# Side-chain substitutions in a nanobody against a Listeria phage protein

The target, a phage protein from Listeria: MDHNSETIRRFREQLKASRLAYRKHVLRIAHMSDNVARVEAQEKLEGMEETNKELQESYLLATIAEEEDILFGMNSNFDDLLLMQLRNKYELSGRQLAQLFGVASDVVYQRIKCVEGGKA

The starting binder, a nanobody (VHH) of 118 residues: QVQLVESGGGLVQAGGSLRLSCVVSGSISGTNNMGWYRQAPGKQRELVAAINSIGITKYVDSVKGRFTISKDNAKKTVYLQMNSLKPEDTADYFCNLGYSGGKYVEVWGQGTQVTVSS

Computed backbone of the complex, before any changes:
Amino acid sequence: MDHNSETIRRFREQLKASRLAYRKHVLRIAHMSDNVARVEAQEKLEGMEETNKELQESYLLATIAEEEDILFGMNSNFDDLLLMQLRNKYELSGRQLAQLFGVASDVVYQRIKCVEGGKA
Amino acid sequence: QVQLVESGGGLVQAGGSLRLSCVVSGSISGTNNMGWYRQAPGKQRELVAAINSIGITKYVDSVKGRFTISKDNAKKTVYLQMNSLKPEDTADYFCNLGYSGGKYVEVWGQGTQVTVSS
């Protein structure tokens, strides 16, 4: 298994484990009778939700970068057509597109603004 | 300001191994990609390997299976492990940061020479 496939697999397994831990914690809260303990457990649950969102995003972006053969640095294939295709295909935010291509968010937002303004 | 310092180059026999290091100093904000490039005398600088912020790597075909790019975020260091070296790998190797600040900006190091003897 090559490095990129292993990286994507690690994200997938981490996400699966994190989601399972979340579900187990929800069940534990459902059986708690101590109000102070329940509040503390609820705060931990919120942290687990953030971890899940981060892992899901990492998994998504890693998968897209590999599947779409995203190039970066001096050999970047970053252009308006690919940018808009990926935005529409995967419903990515400007921030996610910036992370995917390794460019500043302002660059992505300005490119999107220009493309959409040119249609008007 | 961002500075890149390469090290680990040298003279090695064909079939040997070297590990290049690139230490990043200074303040970096935002998303960035790091890469290794090489330039042989009389040739243009070419991409060797790159790694993005998520950990996805890309390689030029001539080094796939022999070279490995990696990073250590705690040490602000990017590595290039070069195995099964060939004379055609002889070049000056440069580390590159493909982004810095709010605009795309290339930042390069001084280079480290790799010479592979047959």

Numbering is sequential along each chain and follows no antibody scheme. All structures were predicted, and every effect on binding is a computational judgment of the modelled interface, not a measurement.

The site combined helices and loops. In the starting model, the binder's CDR2 lay against a helical surface that included target H3, N4, I8, F11, L61, A62 and A65. CDR2 and the framework also met the target loop around F72 and M74, while CDR1 and CDR3 reached target residues F101 to A104. Each variant was made from, and compared with, the best design so far, called the template.

## N52->D + Y104->F

Relative to the template, N52->D + Y104->F weakened the predicted association. Binder N52 had packed on target F72, and Y104 had grazed target G73 and M74. The variant could not be placed reliably, so its contacts are unknown. A carboxylate beside an aromatic ring may have been costly, but the loss of the tyrosine hydroxyl was not tested separately.

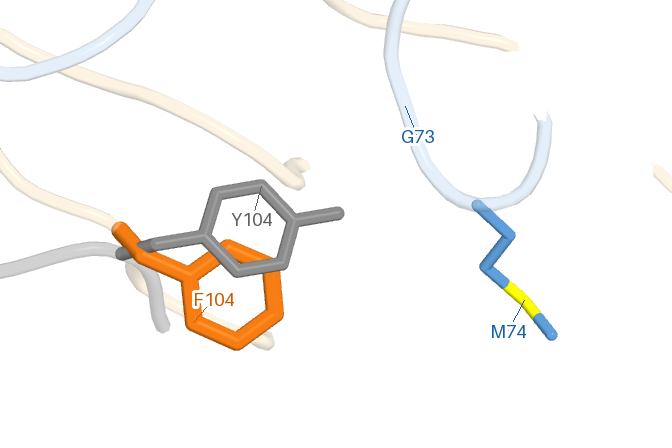
Y104->F near target G73 and M74, overlaid on the template's pose, with the old side chain gray, the new one orange and target residues blue. Throughout, dashed lines are the polar contacts of just the one model drawn; the text follows the consensus of the predictions, so the two can differ.

## T31->Y + I54->W + G55->N

As a result of T31->Y + I54->W + G55->N, much predicted affinity was lost. In CDR2, I54 had packed on target F11, L61 and A62, and the G55 backbone had hydrogen-bonded to target H3. T31, in CDR1, had only brushed target G102. No dependable pose emerged. All three substitutions added bulk, so crowding is a plausible cause.

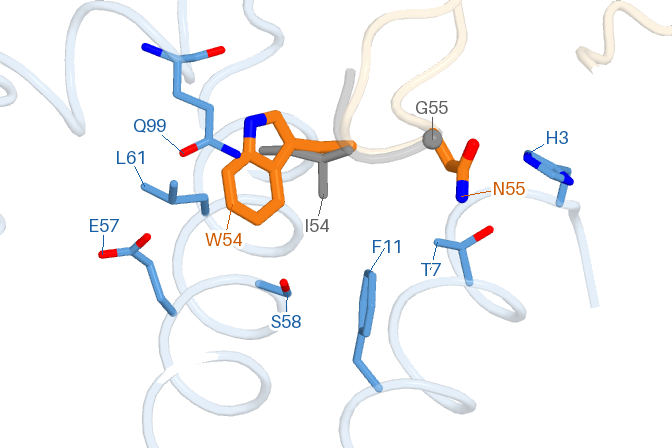
I54->W and G55->N overlaid on the template's pose, near target H3, F11 and L61.

## I51->Y + N52->T + K58->Y

With I51->Y + N52->T + K58->Y, modelled binding came out far weaker. Binder I51 had lightly touched target F72, against which N52 and K58 packed. K58 had also formed salt bridges with target E66 and D69, which a neutral tyrosine cannot do. That may have contributed, although the variant's placement was too uncertain to tell.

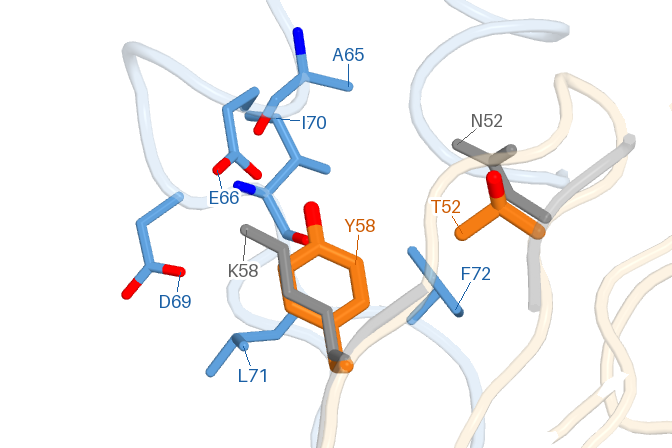
K58->Y and N52->T on the template's pose, beside target E66, D69 and F72.

## I56->T + K58->L

I56->T + K58->L weakened the computed association and left the pose unresolved. Binder I56 had rested among target N4, I8, A62 and A65, a largely nonpolar patch to which threonine offers less carbon surface. Leucine at 58 could supply packing but no charge for target E66 and D69. Either substitution could have been responsible.

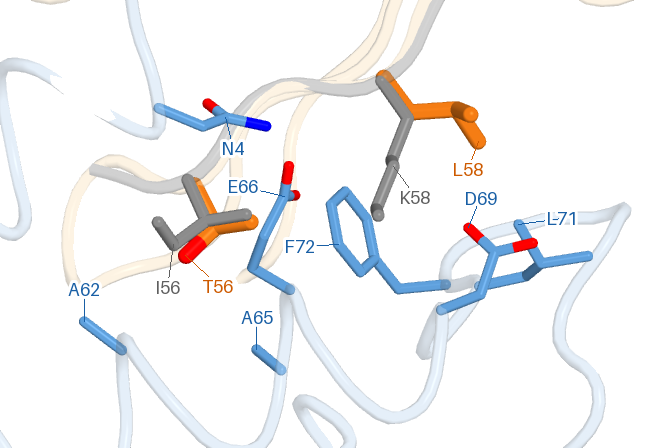
K58->L and I56->T superimposed on the template's pose, with target A62, A65, E66 and D69.

## I54->A

As a result of I54->A alone, predicted affinity fell sharply, and no convincing complex formed in the model. Alanine keeps only one side-chain carbon and probably could not reach across target F11, L61 and A62 as isoleucine had. Because nothing else changed, the loss can be assigned to binder position 54.

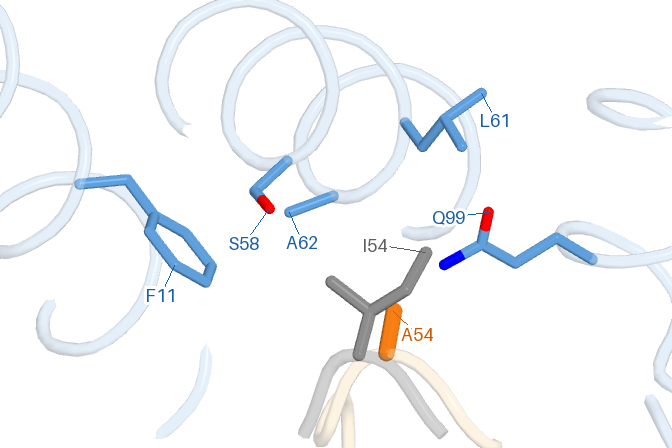
I54->A laid onto the template's pose, facing target F11, L61 and A62.

## T31->I + N33->R

With T31->I + N33->R, predicted binding came out weaker. In CDR1, N33 had packed on target F72 and hydrogen-bonded to the backbone of target F101, whereas T31 was peripheral. The new arrangement could not be established. Arginine can also donate hydrogen bonds, but it may have been too long for a position so close to the target's main chain.

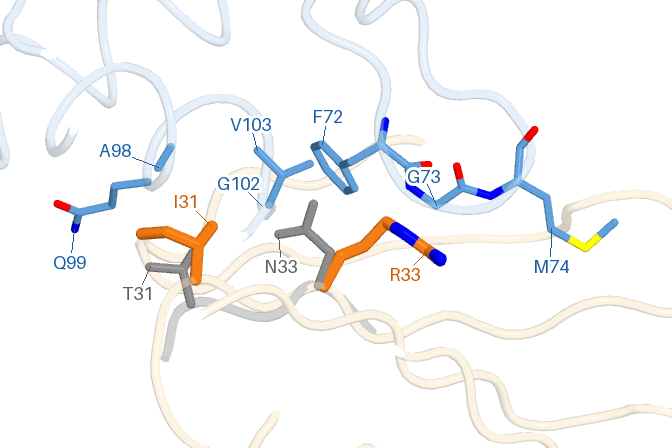
N33->R and T31->I on the template's pose, near target F72, Q99 and G102.

## G55->R + G102->K

Relative to the template, G55->R + G102->K weakened the modelled association. Binder G55 had met target H3 through its backbone, and binder G102, in CDR3, had skimmed target A104, D106 and V107. The variant lacked a trustworthy pose. Glycine allows backbone angles that other residues resist, so either loop may have been strained.

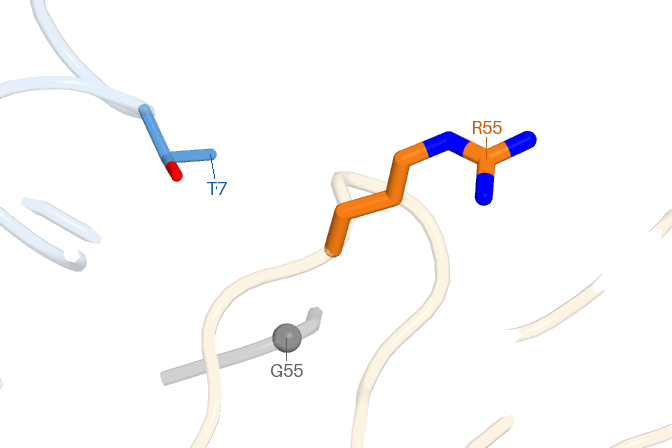
G55->R beside target T7.

## K58->Y + Y99->D + Y104->I

As a result of K58->Y + Y99->D + Y104->I, computed affinity dropped steeply, with no settled binding geometry. The salt bridges of binder K58 were again impossible. In CDR3, a small acid replaced the Y99 ring that had packed on target G102, V103 and A104, and the lightly engaged Y104 became aliphatic. The effects could not be separated.

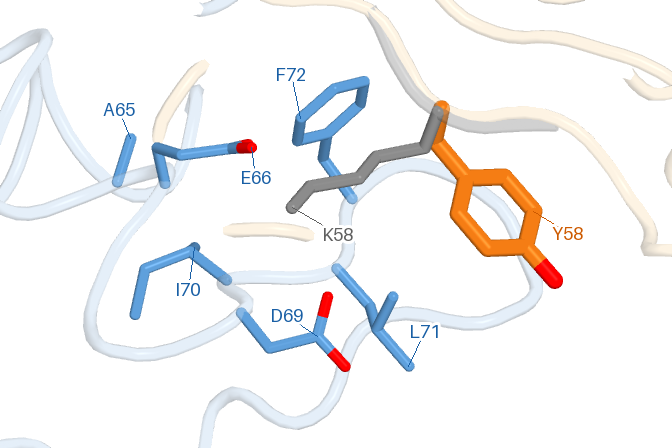
K58->Y overlaid on the template's pose, with target E66, D69 and F72.

## N33->Y + K58->H

With N33->Y + K58->H, predicted binding came out much weaker. Both binder residues had packed on target F72, and both became rings, with no reliable pose resulting. Tyrosine may have crowded the space by the backbone of target F101. Histidine, shorter than lysine and mostly uncharged, was probably a poorer partner for target E66 and D69.

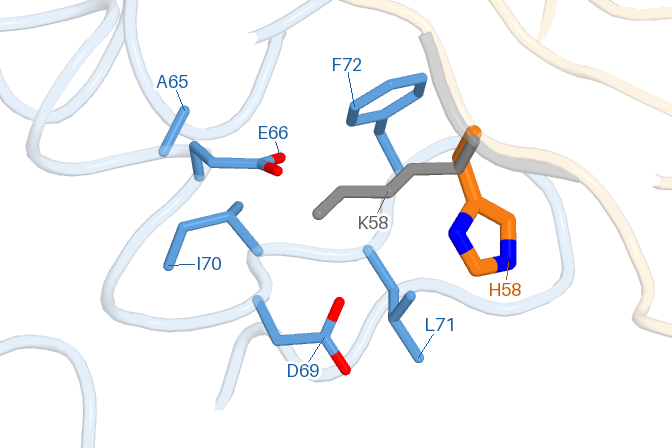
K58->H on the template's pose, next to target E66, D69 and F72.

## I56->S

I56->S greatly weakened the predicted association, and the binder could no longer be positioned with any certainty. A small polar side chain presumably left target I8, A62 and A65 poorly covered. Like I54->A, this single substitution suggested that CDR2 depended on hydrophobic packing against the helices.

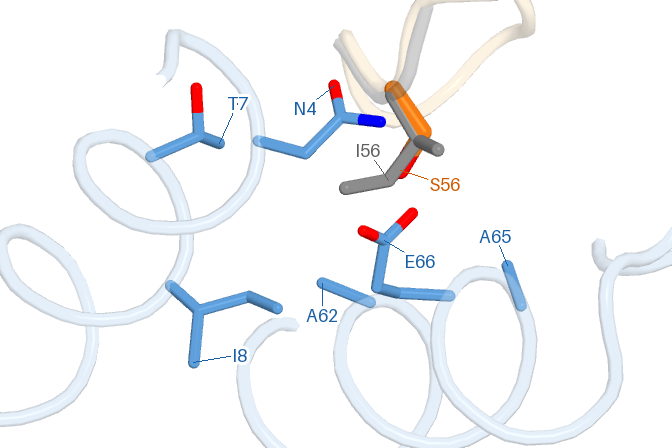
I56->S superimposed on the template's pose, among target N4, I8, A62 and A65.

## N52->S + Y104->L

As a result of N52->S + Y104->L, a great deal of predicted affinity was gained, and this variant became the template. Binder L104 packed on target M74 and S76, where tyrosine had made only glancing contact. Leucine is a natural partner for the flexible, nonpolar methionine.

The pose also shifted. Binder S52, N33 and A50 now packed on target L71 in place of F72, K58 gained L71, and I54 left target F11. Better packing at 104 and extra room at 52 could both have helped.

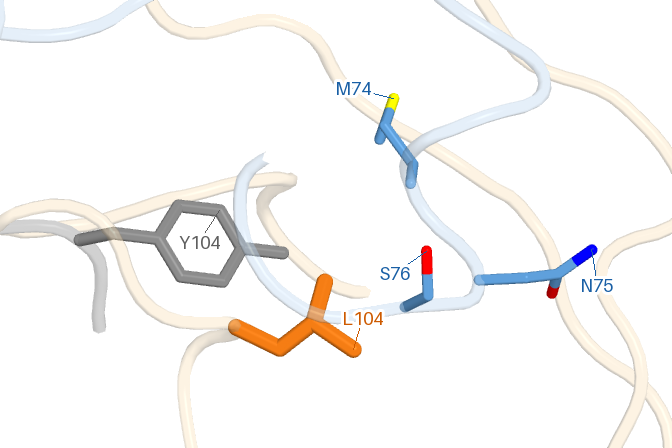
Y104->L with target M74, N75 and S76, the old binder laid onto the new pose.

## S52->N + I56->F

With S52->N + I56->F, modelled binding came out far weaker than for the new template. Binder S52 had packed on target L71, and I56 had fitted among target N4, T7, I8, A62, A65 and E66. No credible pose was found. A rigid phenyl ring may not have suited that snug space, though the return to asparagine could also have mattered.

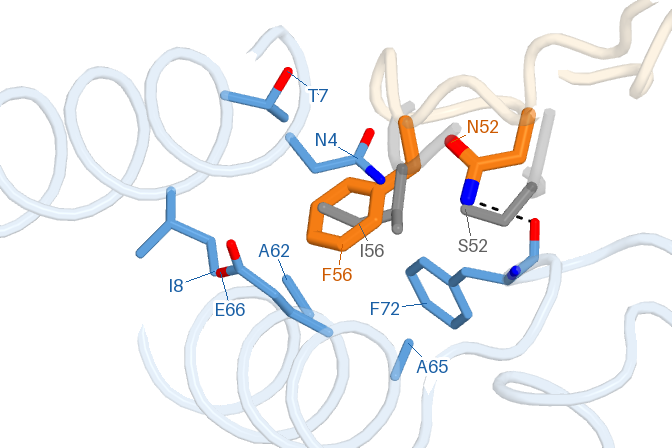
I56->F and S52->N near target I8, A62, A65 and F72.

## G98->A + Y99->N

Relative to the template, G98->A + Y99->N greatly weakened the computed association. In CDR3, Y99 had hydrogen-bonded to the backbone of target G73 and packed on target F78 and V103. N99 merely brushed target V103 and A104, and position 98 traded a faint contact with target M74 for one with target G102. As the pose moved, binder N33, A50 and S52 all lost target L71. Packing had apparently been given up with little in return.

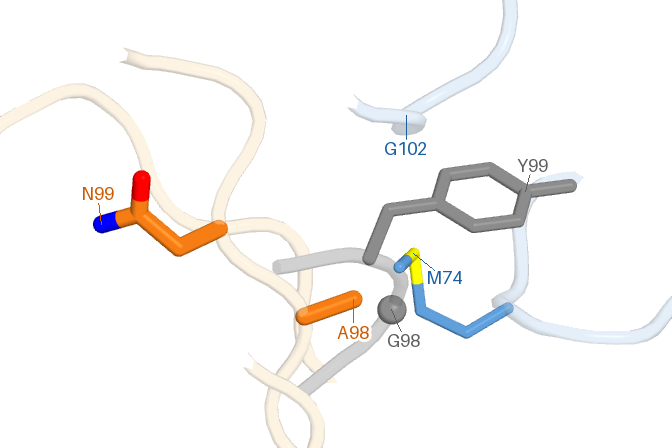
Y99->N and G98->A near target M74 and G102, with the old binder overlaid on the new pose.

## S52->L + G98->A + Y99->N

As a result of S52->L + G98->A + Y99->N, predicted affinity was gained, and all three substitutions were carried forward. Binder L52 packed on target F72, whereas serine had met L71, and A98 packed on target G102. N99 remained lightly engaged. In the shifted pose, binder N33 and A50 left target L71, and N33 moved its hydrogen bond from the backbone of target F101 to that of Q99. Binder T31 and S53 also engaged target Q99.

This variant differed from the previous one only at 52, so leucine made the difference in this background, probably by giving the F72 ring a hydrophobic partner. Substitutions that were costly in one setting were thus acceptable in another.

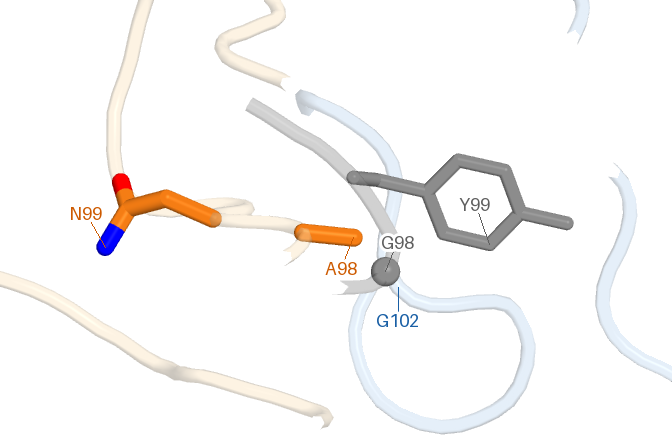
Y99->N and G98->A beside target G102, the old binder superimposed on the new pose.

## N33->G

With N33->G, predicted binding came out stronger, and this variant became the template. Asparagine had hydrogen-bonded to the backbone of target Q99 and packed on target G102. Glycine instead formed a backbone-to-backbone hydrogen bond with that G102.

The pose adjusted and binder S53 lost its bond to target Q99. However, binder S29 gained target A104, while T31 packed on target A98 and bonded to the backbone of target V103. Removing the side chain apparently let CDR1 settle closer, consistent with the losses in variants carrying arginine or tyrosine here.

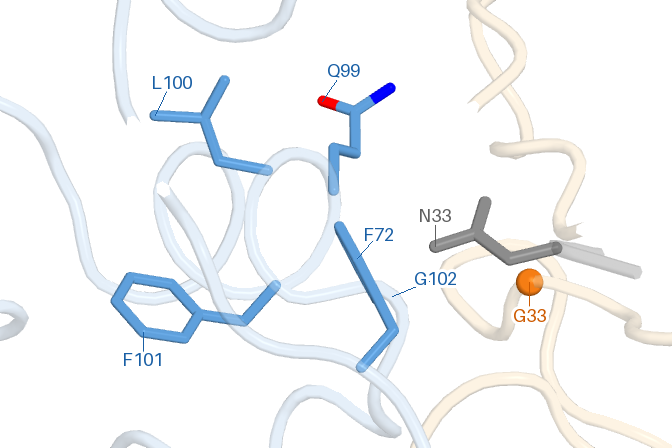
N33->G with target F72, Q99, F101 and G102.

## G33->R + I56->P + G102->L

G33->R + I56->P + G102->L greatly weakened the predicted association, leaving no well-defined complex. Arginine at binder 33 probably obstructed the close approach to target G102. Proline at 56 would restrict the CDR2 backbone and alter its packing on the helices. Binder G102 had only grazed target N75 to F78. None of these was tested alone.

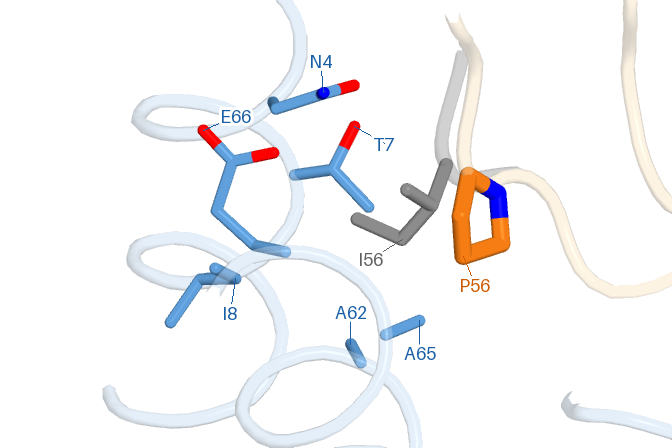
I56->P laid onto the template's pose, among target T7, I8, A62 and A65.

## L52->Y + K58->N

As a result of L52->Y + K58->N, much computed affinity was lost, and the pose became uncertain. Both binder residues had packed on target F72. In this template, K58 hydrogen-bonded to the backbone of target A65 in place of its earlier salt bridges. Asparagine may have been too short to do the same, or tyrosine too large for the space leucine occupied.

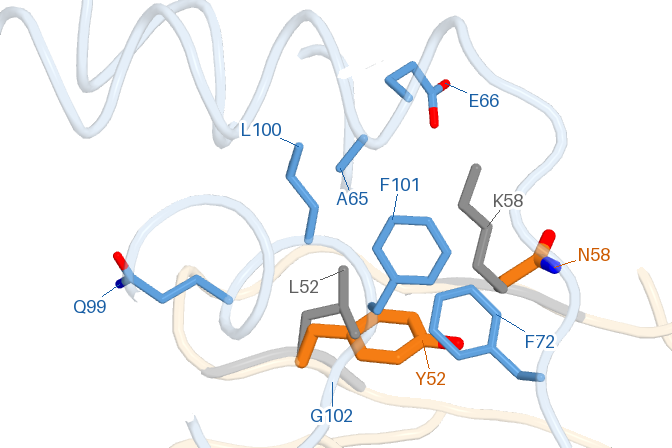
K58->N and L52->Y on the template's pose, near target A65, E66 and F72.

## T57->F + G101->P + L104->V

With T57->F + G101->P + L104->V, modelled binding came out far weaker. Binder F57 kept the packing on target H3 and the backbone bond to target N4, but lacked threonine's side-chain hydrogen bond to N4. In CDR3, V104 lost target M74 and just touched target D106, while P101 made no lasting contact where glycine had made light ones.

The pose shifted, with binder S29 and T31 losing packing as N32 gained contacts with target Q99, G102 and V103. Those gains evidently did not offset the losses.

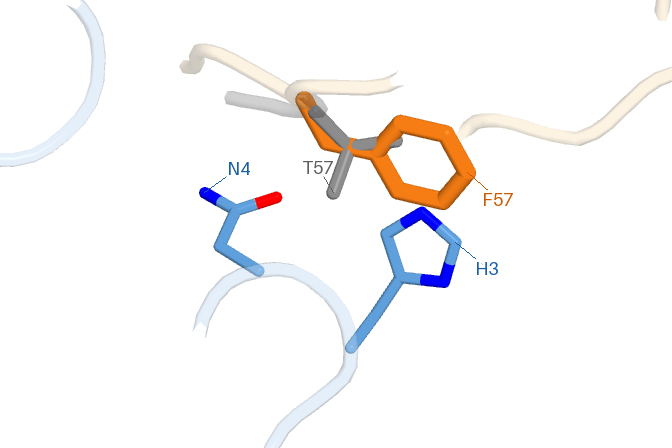
T57->F beside target H3 and N4.

## I54->V

Relative to the template, I54->V greatly weakened the predicted association, although it removed only one carbon. Binder V54 still packed on target L61 and A62, so the local contacts do not explain the size of the effect. Elsewhere, binder I56 gained target E66 and N99 gained target G102, but S29 and T31 lost contacts with target A104, A98 and V103. A subtle change in the seating of CDR2 may have reached CDR1.

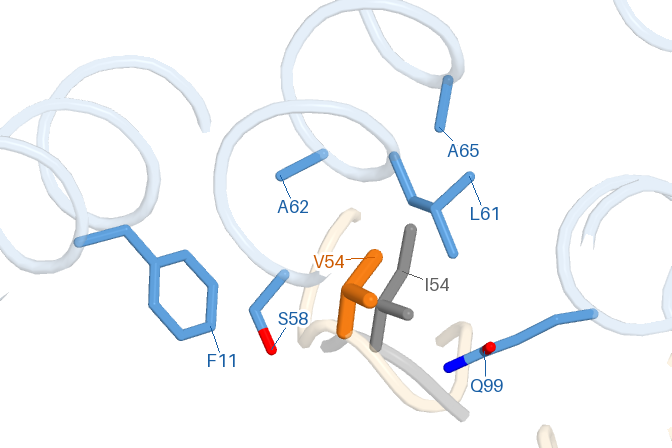
I54->V facing target F11, L61 and A62.

## The final design and the target's preferences

The best design was the one obtained with N33->G. It differed from the start by N33->G + N52->L + G98->A + Y99->N + Y104->L and was predicted to bind far better, through a confidently modelled interface.

Its sequence: QVQLVESGGGLVQAGGSLRLSCVVSGSISGTNGMGWYRQAPGKQRELVAAILSIGITKYVDSVKGRFTISKDNAKKTVYLQMNSLKPEDTADYFCNLANSGGKLVEVWGQGTQVTVSS

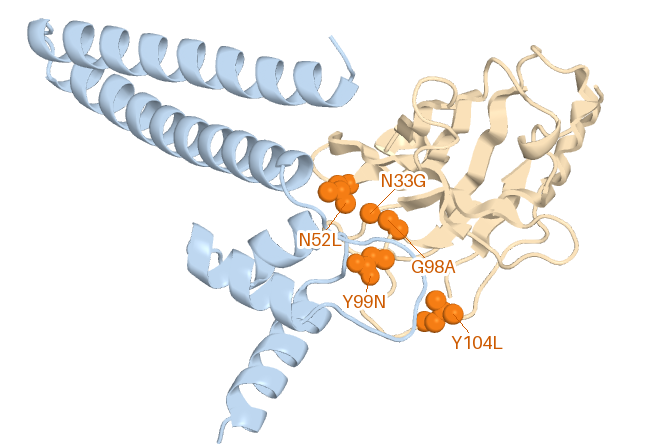
The whole final complex, with the target pale blue, the binder pale orange and the side chains that differ from the start as orange spheres.

On the target's helices, the predictions favored isoleucine at binder 54, against L61 and A62, and at binder 56, against N4, T7, I8, A62 and A65. Binder G55 and T57 added hydrogen bonds to target H3 and N4. In the loop, target F72 was best served by leucine at 52 with lysine at 58, though lysine was never replaced on its own. Target M74 was surrounded by binder Y37, S100, L104 and W108.

Along target F101 to A104, the predictions favored a close approach to the backbone, with glycine at binder 33 and hydrogen bonds from the small polar T31, N32 and N99. Binder A98 bonded to the backbone of target G73, but the A98 and N99 pair was favorable only alongside L52.

The clearest thing to avoid was shrinking either isoleucine. With less certainty, because they came in combinations, the predictions also disfavored long or aromatic side chains at 33, aromatic ones at 52 and 54 to 58, and replacing glycine at binder 55, 101 or 102. Overall, they favored closely fitted aliphatic side chains on the target's nonpolar patches and small residues where its backbone was exposed.